# Trial by Trial: A Minibinder for a Bacterial NADH Dehydrogenase

The target is a bacterial NADH dehydrogenase.

Target sequence: MMGESNEERKPKKVTLIVFSGEMDRAIAAFNIAVGAASMGMETTMFFTFWGLNILKRPNARSKASGFIRKMLSAMSPRGPHRLPLSKLNMLGIGPVMMKKLMKKHSVPGVVEMLSLARQSGVRLIACTVTMELMGISKEALIDEVDSYAGVAAYLGEATHSNVNLFV

Starting binder sequence: DPELEADEEHYRRFKAAYDKELKDAKAYLANPENQNEQFRAFLRMMVAPNGMILAPLKAHIEKRRAELAAQ

Predicted structure:
């Protein structure tokens, strides 16, 4: 029996939908995406809601209505999603030191992970409807964003994906 | 009033994007080839909450407009 034809095998496709703008979840999402791409998978990350904050340039300003900002702030998930700062609290150096460490690392870590994802062939897609909701213009987002799509248009493409993760 | 003008522009842009998204979502959900239930549920979840924000925003703008007209 002859071996199976490689032409009948298509690269597996991986999609990640990124909702959270928290650093630990963003890093996890990027690590999964880069890992998938390094295994030869066609990999796409779709950023929506608070995940869009990951793609914002430093010092980008929101053009959202003050009313909308209030509504979004009330909807923001804040509780136990945060990194466990309690370990450092137990050491007595507390939240102040942790905030300094996270500020020091947050921008370089995200930028580095975005660059690595691009070098690995990961596609970065920004959700257009939530950009308009949050008052985020294309100019407020980094150049590494590959495209802009609505949710339904993205899902139409993602229907052909073998692996779909929500982060 | 610059704040009102900004709110009106935000409403206009978001409504246009939402109307397009609603149309595309209906087409996606009506297509029998789109059978992934997690995707269908996610799409419904995205469209419904976004639409629920439009009415309060419009009401806020209309109230603000009326307040300025009364000055």
């Amino acid at each position: 029996m002859m071996g199976e034809s490689n032409e009948e095998r298509k690269p597996k496709k991986v999609t990640l939908i990124v909702f959270s703008g928290e650093m630990d979840r963003a890093i996890a999402a990027f690590n999964i995406a880069v890992g998938a791409a390094s295994m030869g998978m066609e990999t796409t990350m779709f950023f929506t809601f608070w995940g869009l904050n990951i793609l914002k340039r430093p010092n980008a300003r929101s053009k959202a209505s003050g009313f909308i900002r209030k509504m979004l702030s009330a909807m923001s998930p804040r509780g136990p999603h945060r990194l466990p700062l309690s370990k450092l609290n137990m050491l007595g150096i507390g939240p102040v030191m942790m905030k300094k460490l996270m500020k020091k690392h947050s921008v370089p870590g995200v930028v580095e992970m975005l660059s690595l994802a691009r070098q690995s062939g990961v596609r970065l897609i920004a959700c257009t409807v939530t950009m308009e909701l949050m008052g985020i213009s294309k100019e407020a987002l980094i150049d590494e964003v590959d495209s802009y799509a609505g949710v339904a248009a993205y899902l139409g493409e993602a229907t052909h994906s073998n692996v779909n993760l929500f982060v | 009033d610059p704040e009102l003008e900004a709110d009106e522009e935000h409403y206009r842009r978001f409504k246009a994007a939402y109307d397009k998204e609603l149309k595309d979502a209906k087409a996606y959900l009506a297509n029998p080839e789109n059978q992934n239930e997690q995707f269908r549920a996610f799409l419904r979840m995205m469209v419904a909450p976004n639409g629920m924000i439009l009415a309060p925003l419009k009401a806020h703008i209309e109230k603000r407009r009326a307040e300025l007209a009364a000055q």

The structures and the effects described here all come from a structure prediction model's view of the interface, and no experiment has confirmed any of them.

## Trial 1: p.Phe14Met and p.Phe39Ala

The first trial made two replacements in the starting binder. Phe14, on the binder's first helix, packed against the target's Glu132 and Leu133. Phe39, on the second helix, packed against the target's Leu155, Ala158 and Asn164.

After p.Phe14Met and p.Phe39Ala, the predicted affinity for the target was far lower, so the starting design remained the running best. The model could no longer place either new side chain reliably. Both replacements gave up an aromatic ring, which probably cost packing, but the pair cannot show which loss mattered more.

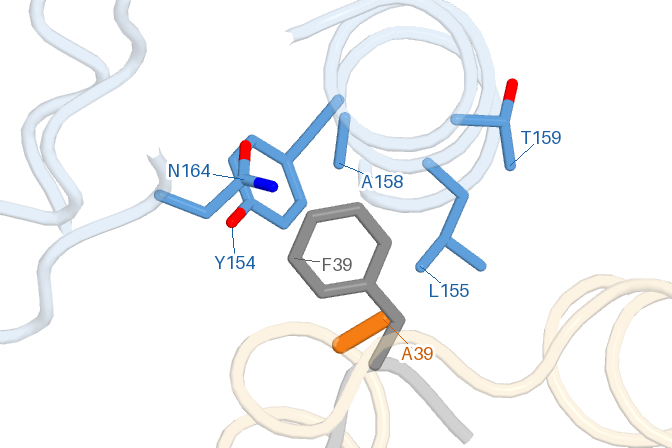
p.Phe39Ala beside the target's Leu155, Ala158 and Asn164, with the old side chain in gray, the new one in orange and the target's residues in blue. In every panel, a dashed line is a polar contact in that particular model; the text follows the consensus of the predictions, so the two can differ.

## Trial 2: p.Phe39His

Here Phe39 was replaced alone, by a smaller, more polar ring. The contacts at stake were again the target's Leu155, Ala158 and Asn164.

Variant p.Phe39His was annotated as affinity-preserving, a computed result, and it was not carried forward. His39 still packed against Leu155 and Asn164 and formed a hydrogen bond with Asn164, while the contact with Ala158 disappeared. The new polar contact may have paid for the lost packing.

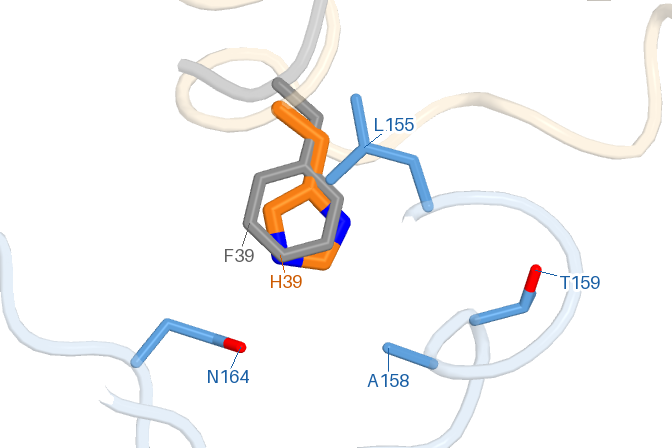
p.Phe39His near the target's Leu155, Ala158, Thr159 and Asn164.

## Trial 3: p.Phe14Asn and p.Ala17Ser

Both replacements fell on the first helix. Phe14 packed against the target's Glu132 and Leu133, and Ala17 lay one turn further along, against Val129 and Glu132.

With p.Phe14Asn and p.Ala17Ser, the binder was predicted to hold the target far less firmly, and neither was kept. Neither new side chain had a dependable position in the model. Asparagine is small and polar, so it was probably a poor substitute for phenylalanine's greasy ring, though the share owed to Ser17 is unknown.

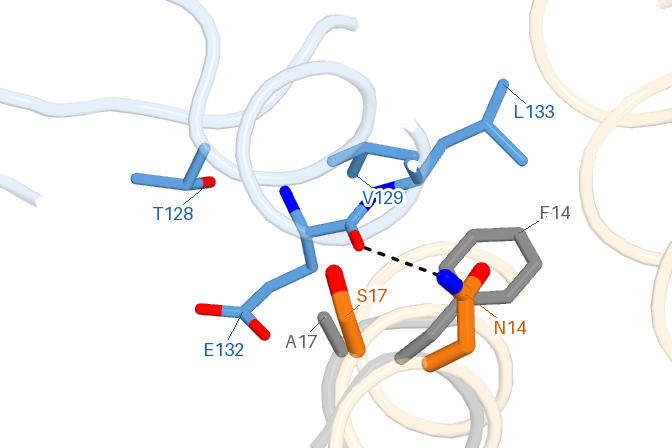
p.Phe14Asn and p.Ala17Ser facing the target's Val129, Glu132 and Leu133.

## Trial 4: p.Arg13Leu and p.Tyr18Phe

Arg13, on the first helix, packed against the target's Glu132 and formed a salt bridge with it. Tyr18, on the same helix, made only slight contact with the target's Val129.

Against the running best, p.Arg13Leu and p.Tyr18Phe were predicted to leave a much poorer binder, and the running best stood. Leu13 kept only a faint contact with Glu132, and Phe18 had no lasting one. Elsewhere, the binder's Met45 gained packing on the target's Phe166, while its Ile53 lost Met71. Leucine carries no charge to pair with Glu132, which is a likely part of the cost.

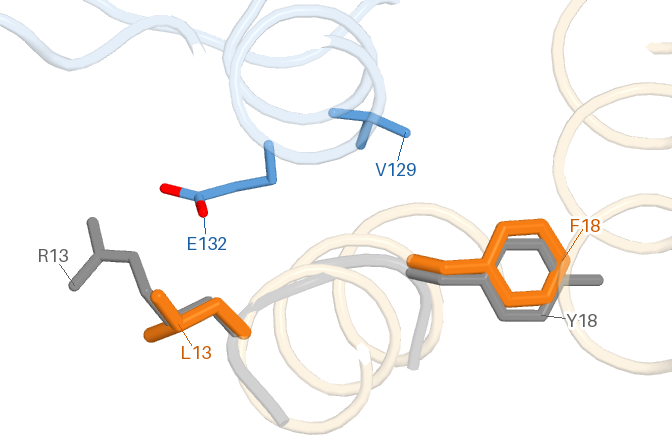
p.Arg13Leu and p.Tyr18Phe by the target's Val129 and Glu132.

## Trial 5: p.Glu21Tyr and p.Asn50Phe

Glu21, on the first helix, packed against the target's Val129, Gly150 and Val151, and its side chain hydrogen-bonded to the backbone of Val151 and Ala152. Asn50, on the second helix, only grazed Phe49, Val129, Thr130 and Leu133 of the target.

A quick pass on p.Glu21Tyr and p.Asn50Phe: together they seemed, in the model, to hurt binding badly, and both were dropped. Neither aromatic side chain settled into a trustworthy position. Losing the glutamate's hydrogen bonds may have contributed, but Phe50 could equally have done harm.

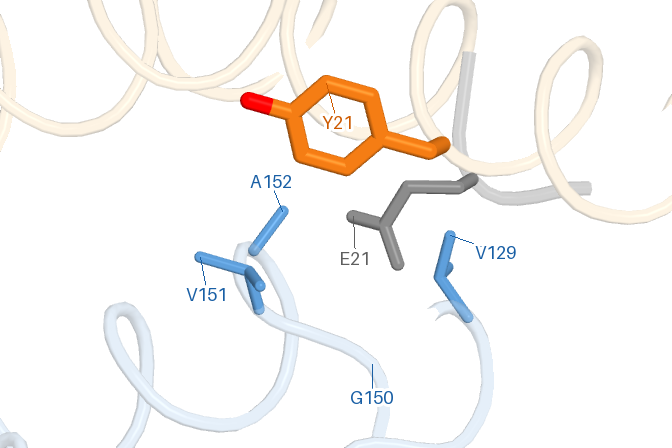
p.Glu21Tyr alongside the target's Val129, Gly150, Val151 and Ala152.

## Trial 6: p.His10Asn

His10, on the first helix, packed against the target's Ala64, Ser65 and Ile68. Its side chain also hydrogen-bonded to the backbone of Ser65, Glu132 and Leu133.

p.His10Asn was predicted to be unfavorable for binding, and histidine stayed. Asn10 kept the hydrogen bonds to the backbone of Ser65 and Glu132, but lost the one to Leu133 and all the packing. The binder's Arg13 also lost its packing on Glu132. Asparagine is smaller than histidine, which probably explains the thinner contact.

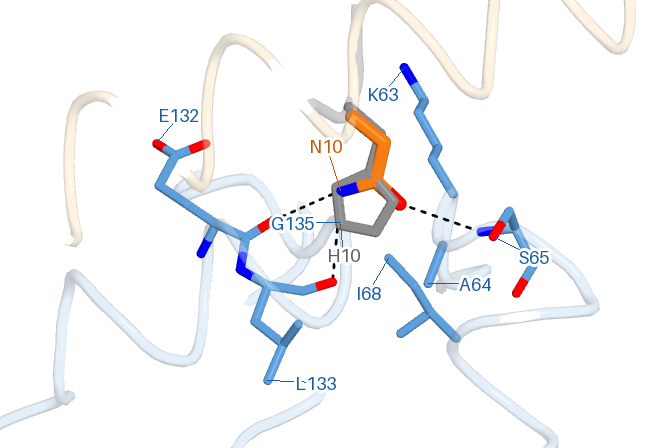
p.His10Asn among the target's Ala64, Ser65, Ile68, Glu132 and Leu133.

## Trial 7: p.Arg13Gln

This replacement returned to Arg13 and its salt bridge with the target's Glu132, now exchanging the charged side chain for a polar, neutral one.

After p.Arg13Gln, the predicted affinity for the target was lower, and arginine was retained. Gln13 made only marginal contact with Glu132. The binder's Ala17 lost its packing on Val129, while Phe39 gained some on Phe166. As glutamine is polar but uncharged, the result suggests that the positive charge itself was useful opposite Glu132.

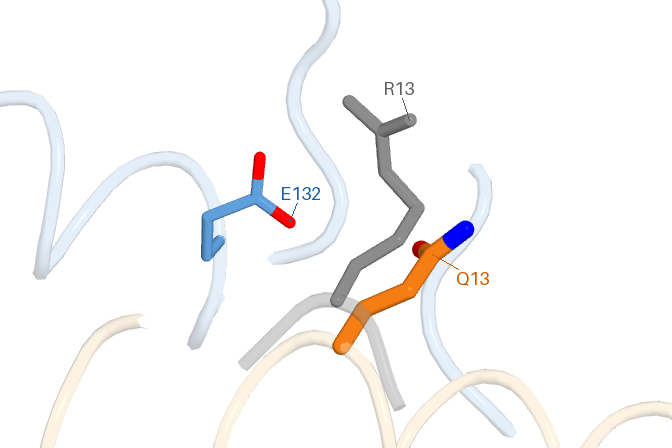
p.Arg13Gln opposite the target's Glu132.

## Trial 8: p.Glu21Trp and p.Phe39His

Glu21 again stood to lose its packing on the target's Val129, Gly150 and Val151 and its hydrogen bonds to the backbone of Val151 and Ala152. Phe39 packed against Leu155, Ala158 and Asn164.

Variant p.Glu21Trp and p.Phe39His was annotated as strongly affinity-lowering, again by prediction, and was set aside. Neither side chain could be positioned with confidence. Since p.Phe39His alone had been computed as neutral, suspicion falls on Trp21, although the two could also have interfered with each other.

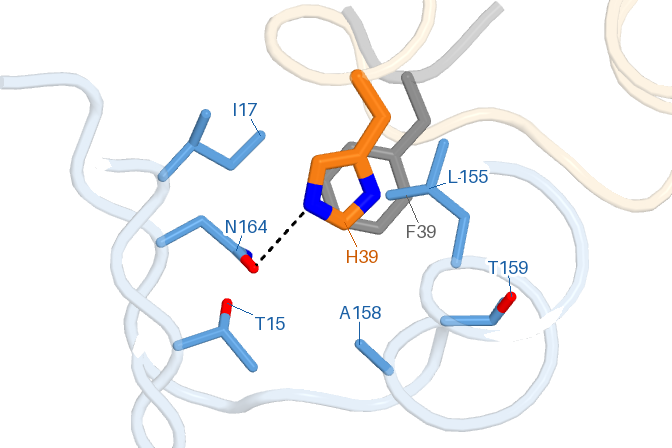
p.Phe39His around the target's Leu155, Ala158, Thr159 and Asn164.

## Trial 9: p.Asp24Tyr

Asp24, on the first helix, made only a slight contact with the target's Ala152. The replacement put a large aromatic side chain in place of a small charged one.

With p.Asp24Tyr, the binder was predicted to hold the target far less firmly, and Asp24 was kept. The model gave Tyr24 no dependable placement. Tyrosine's bulk may simply have been too much for this spot.

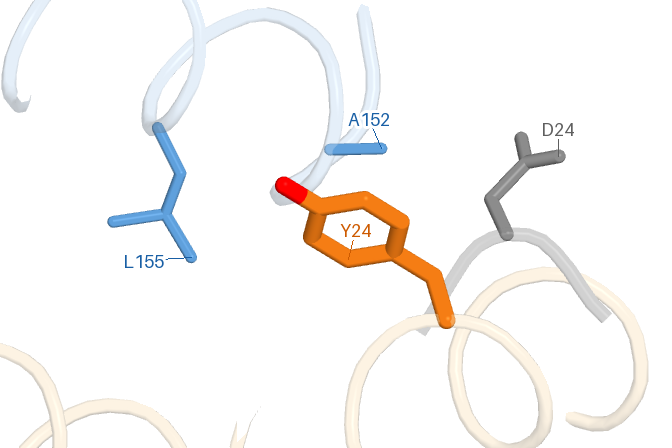
p.Asp24Tyr close to the target's Ala152 and Leu155.

## Trial 10: p.Tyr28Phe and p.Pro49Met

Tyr28, near the end of the first helix, packed against the target's Leu155 and Gly156. Pro49, on the second helix, had no stable contact with the target.

Against the running best, p.Tyr28Phe and p.Pro49Met were predicted to leave a better binder, and both were carried forward. Phe28 kept its two contacts and added Thr159, while Met49 packed against Phe19 and Phe49. The added hydrophobic contact at Met49 is a plausible source of the gain, but the two replacements were never separated.

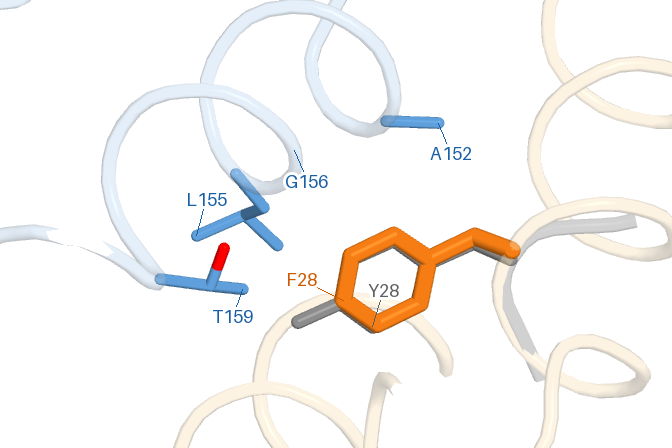
p.Tyr28Phe next to the target's Leu155, Gly156 and Thr159.

## Trial 11: p.Phe39Leu and p.Met49Ile

In the new running best, Phe39 packed against the target's Leu155, Ala158, Thr159 and Asn164, and Met49 against Phe19 and Phe49. Both were now replaced by branched hydrophobic residues.

A quick pass on p.Phe39Leu and p.Met49Ile: the pair seemed, by computation, to hurt binding, and Phe39 and Met49 stayed. Leu39 retained all four of its predecessor's contacts, whereas Ile49 kept Phe49 but lost Phe19. That lost contact may be part of the reason, though Leu39 cannot be cleared.

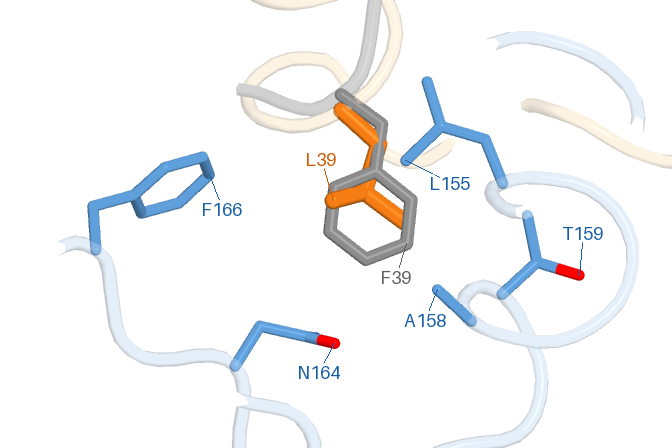
p.Phe39Leu against the target's Leu155, Ala158, Thr159 and Asn164.

## Trial 12: p.Asn34Val

Asn34 sat in the loop between the binder's helices, lightly touching the target's Thr159.

p.Asn34Val was predicted to be neutral for binding, and it was not adopted. Val34 did pack against Thr159 more fully than asparagine had. One modest extra contact apparently did not amount to a gain.

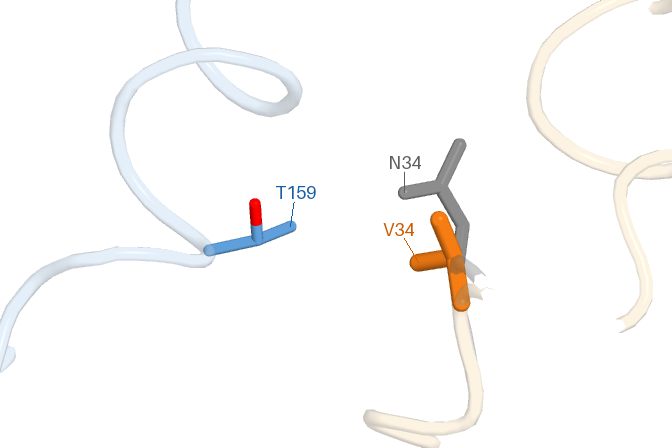
p.Asn34Val beside the target's Thr159.

## Trial 13: p.Glu21Val and p.Phe39Val

Glu21 still held Val129, Gly150 and Val151 of the target, with hydrogen bonds to the backbone of Val151 and Ala152. Phe39 packed against Leu155, Ala158, Thr159 and Asn164.

After p.Glu21Val and p.Phe39Val, the predicted affinity for the target was far lower, and both originals remained. Val21 kept Val129 and Val151 but had no hydrogen bonds. Val39 kept only Ala158 and Asn164. Valine is nonpolar at one site and smaller at the other, so both changes may have contributed. Several neighboring contacts shifted too, including Phe14 and Ala17 losing Glu132.

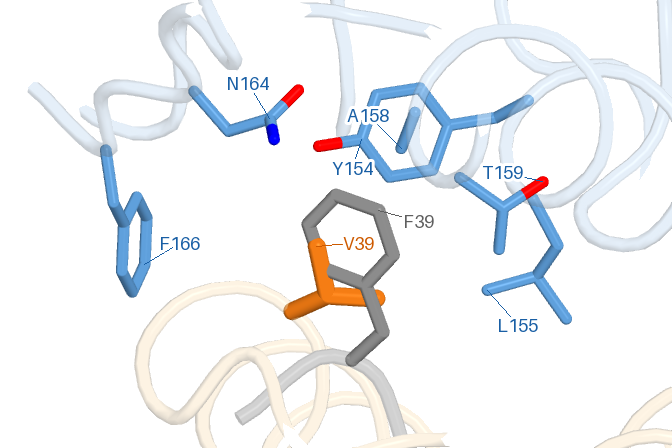
p.Phe39Val by the target's Leu155, Ala158, Thr159 and Asn164.

## Trial 14: p.His10Gln and p.Phe39Leu

In the running best, His10 packed against the target's Ala64 and Ile68 and hydrogen-bonded to the backbone of Ser65, Glu132 and Leu133. Phe39 kept its four contacts.

Variant p.His10Gln and p.Phe39Leu was annotated as affinity-lowering in the predictions, and neither replacement was taken up. Yet Gln10 and Leu39 reproduced every contact of the residues they replaced, and the binder's Met49 even gained Met75. The contacts do not explain this result.

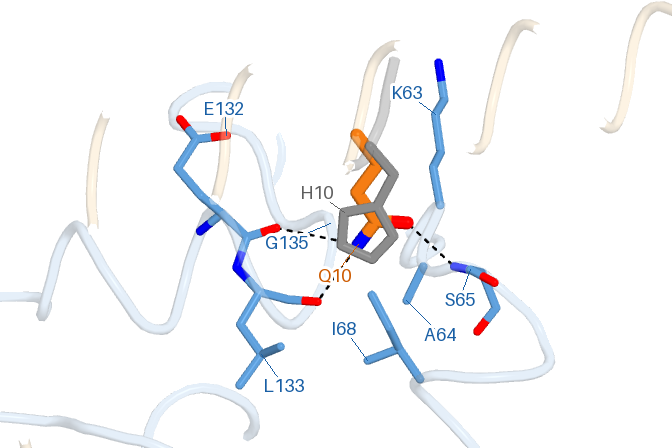
p.His10Gln among the target's Ala64, Ser65, Ile68, Glu132 and Leu133.

## Trial 15: p.Glu21Trp

Now Glu21 was replaced by tryptophan alone, putting at risk the same packing and the same hydrogen bonds to the target's backbone.

With p.Glu21Trp, the binder was predicted to hold the target far less firmly, and glutamate stayed. Trp21 still packed against Val129 and Val151, but lost Gly150 and both hydrogen bonds. Packing alone apparently could not replace the polar contacts that glutamate had made.

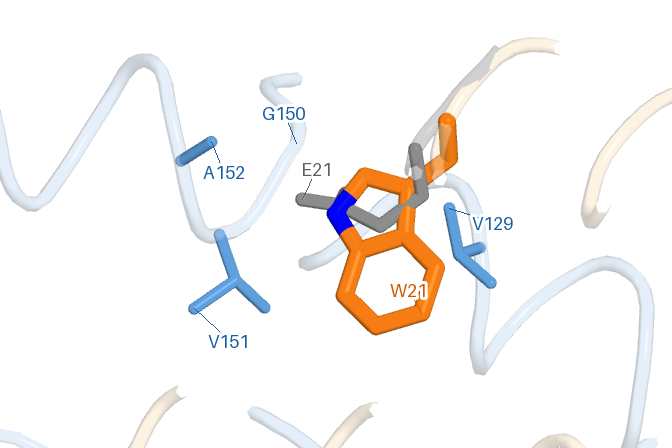
p.Glu21Trp near the target's Val129, Gly150, Val151 and Ala152.

## Trial 16: p.His10Thr

This replacement tested a smaller polar side chain at His10, which still packed against the target's Ala64 and Ile68 and bonded to the backbone of Ser65, Glu132 and Leu133.

Against the running best, p.His10Thr was predicted to leave a poorer binder, and His10 was kept. Thr10 touched only Ile68, and all three hydrogen bonds were gone. Threonine is probably too short to do histidine's work here.

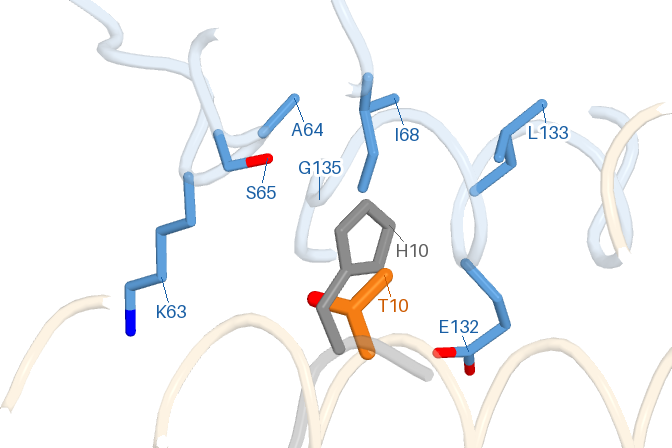
p.His10Thr facing the target's Ala64, Ser65, Ile68, Glu132 and Leu133.

## Trial 17: p.Pro56Met

Pro56, on the second helix, packed against the target's Phe67 and Met71. The replacement offered a longer, flexible hydrophobic side chain.

A quick pass on p.Pro56Met: it seemed, in the model, to help binding, and it was carried forward. Met56 packed against the same two residues, while the binder's Ala17, Met46 and Leu57 each lost a contact. The list of contacts therefore does not account for the gain.

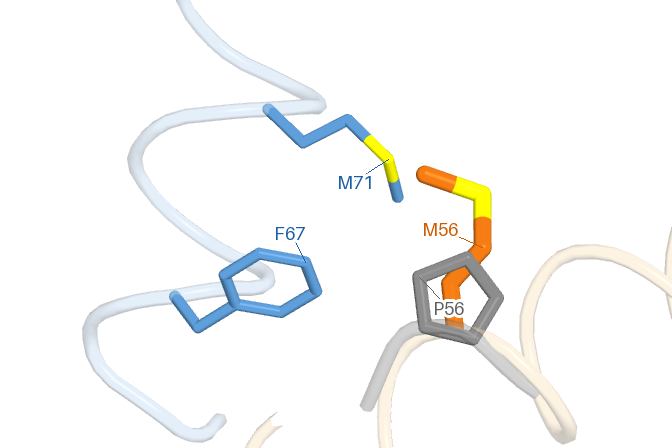
p.Pro56Met alongside the target's Phe67 and Met71.

## Trial 18: p.Asp7Ser and p.Ala17Pro

Asp7, near the start of the first helix, hydrogen-bonded to the target's Ser65. Ala17, in the middle of that helix, packed against Glu132.

p.Asp7Ser and p.Ala17Pro were together predicted to be highly unfavorable for binding, and neither was kept. Ser7 barely reached Ser65. Pro17 still packed against Glu132, but the binder's Arg13 no longer did. Proline generally fits poorly in mid-helix, a likely factor, though the two changes were not tested apart.

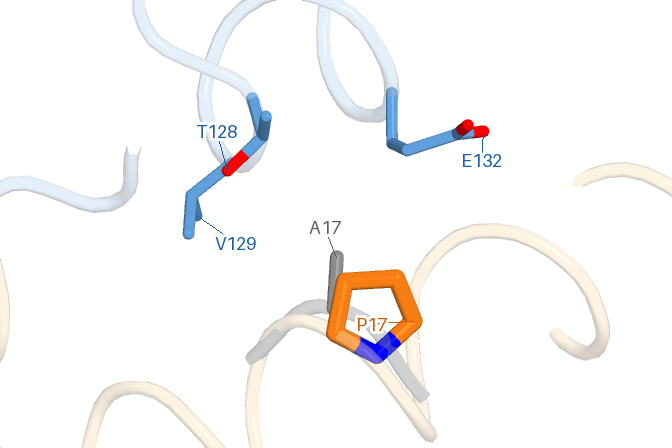
p.Ala17Pro close to the target's Val129 and Glu132.

## Trial 19: p.Phe14Met

The last trial replaced Phe14 by itself. In the running best it packed against the target's Glu132 and Leu133.

After p.Phe14Met, the predicted affinity for the target was far lower, and phenylalanine stayed. Met14 held Leu133 but lost Glu132, and the binder's Arg13 lost its packing on Glu132 as well. Methionine is hydrophobic too, so the aromatic ring itself probably mattered.

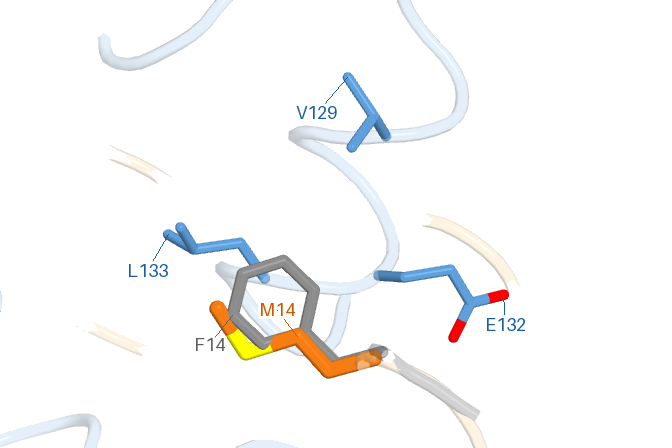
p.Phe14Met by the target's Val129, Glu132 and Leu133.

## The final design

The overall best was the design from trial 17, which combined p.Tyr28Phe, p.Pro49Met and p.Pro56Met. Its predicted affinity was far higher than that of the starting binder.

Final binder sequence: DPELEADEEHYRRFKAAYDKELKDAKAFLANPENQNEQFRAFLRMMVAMNGMILAMLKAHIEKRRAELAAQ

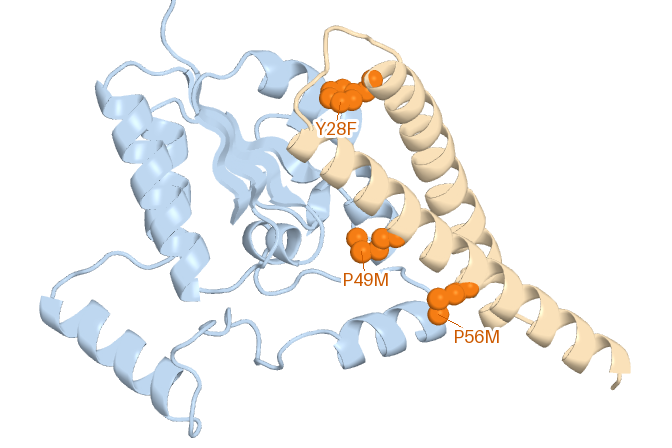
The whole final complex, with the target in pale blue, the binder in pale orange and the side chains at positions 28, 49 and 56 as orange spheres.

## What this target wants from a binder

The predictions favored a first helix with specific chemistry at four positions. Position 14 wanted phenylalanine against the target's Glu132 and Leu133, since methionine alone was costly. Position 13 wanted a positive charge facing Glu132: neutral glutamine did worse, and leucine did badly in a pair. Position 10 wanted histidine, as asparagine and threonine each fell short, and glutamine did so alongside another change. Position 21 wanted glutamate, bonded to the backbone of Val151 and Ala152. Tryptophan alone was very costly there, and tyrosine and valine failed in pairs.

The second helix favored hydrophobic side chains. Methionine at position 56 helped by itself. Methionine at 49 helped only in company with phenylalanine at 28, so the credit is shared. Position 39 accepted histidine in place of phenylalanine. Alanine, valine and leucine there appeared only in losing pairs, so their own effects remain uncertain.

The predictions advise against large aromatics at positions 21 and 24, and against giving up the ring at 14 or the charge at 13. Changes at positions 7 and 17 also look risky, but they were never tested alone. More contact was not a reliable guide either: valine at 34 added some without any predicted benefit.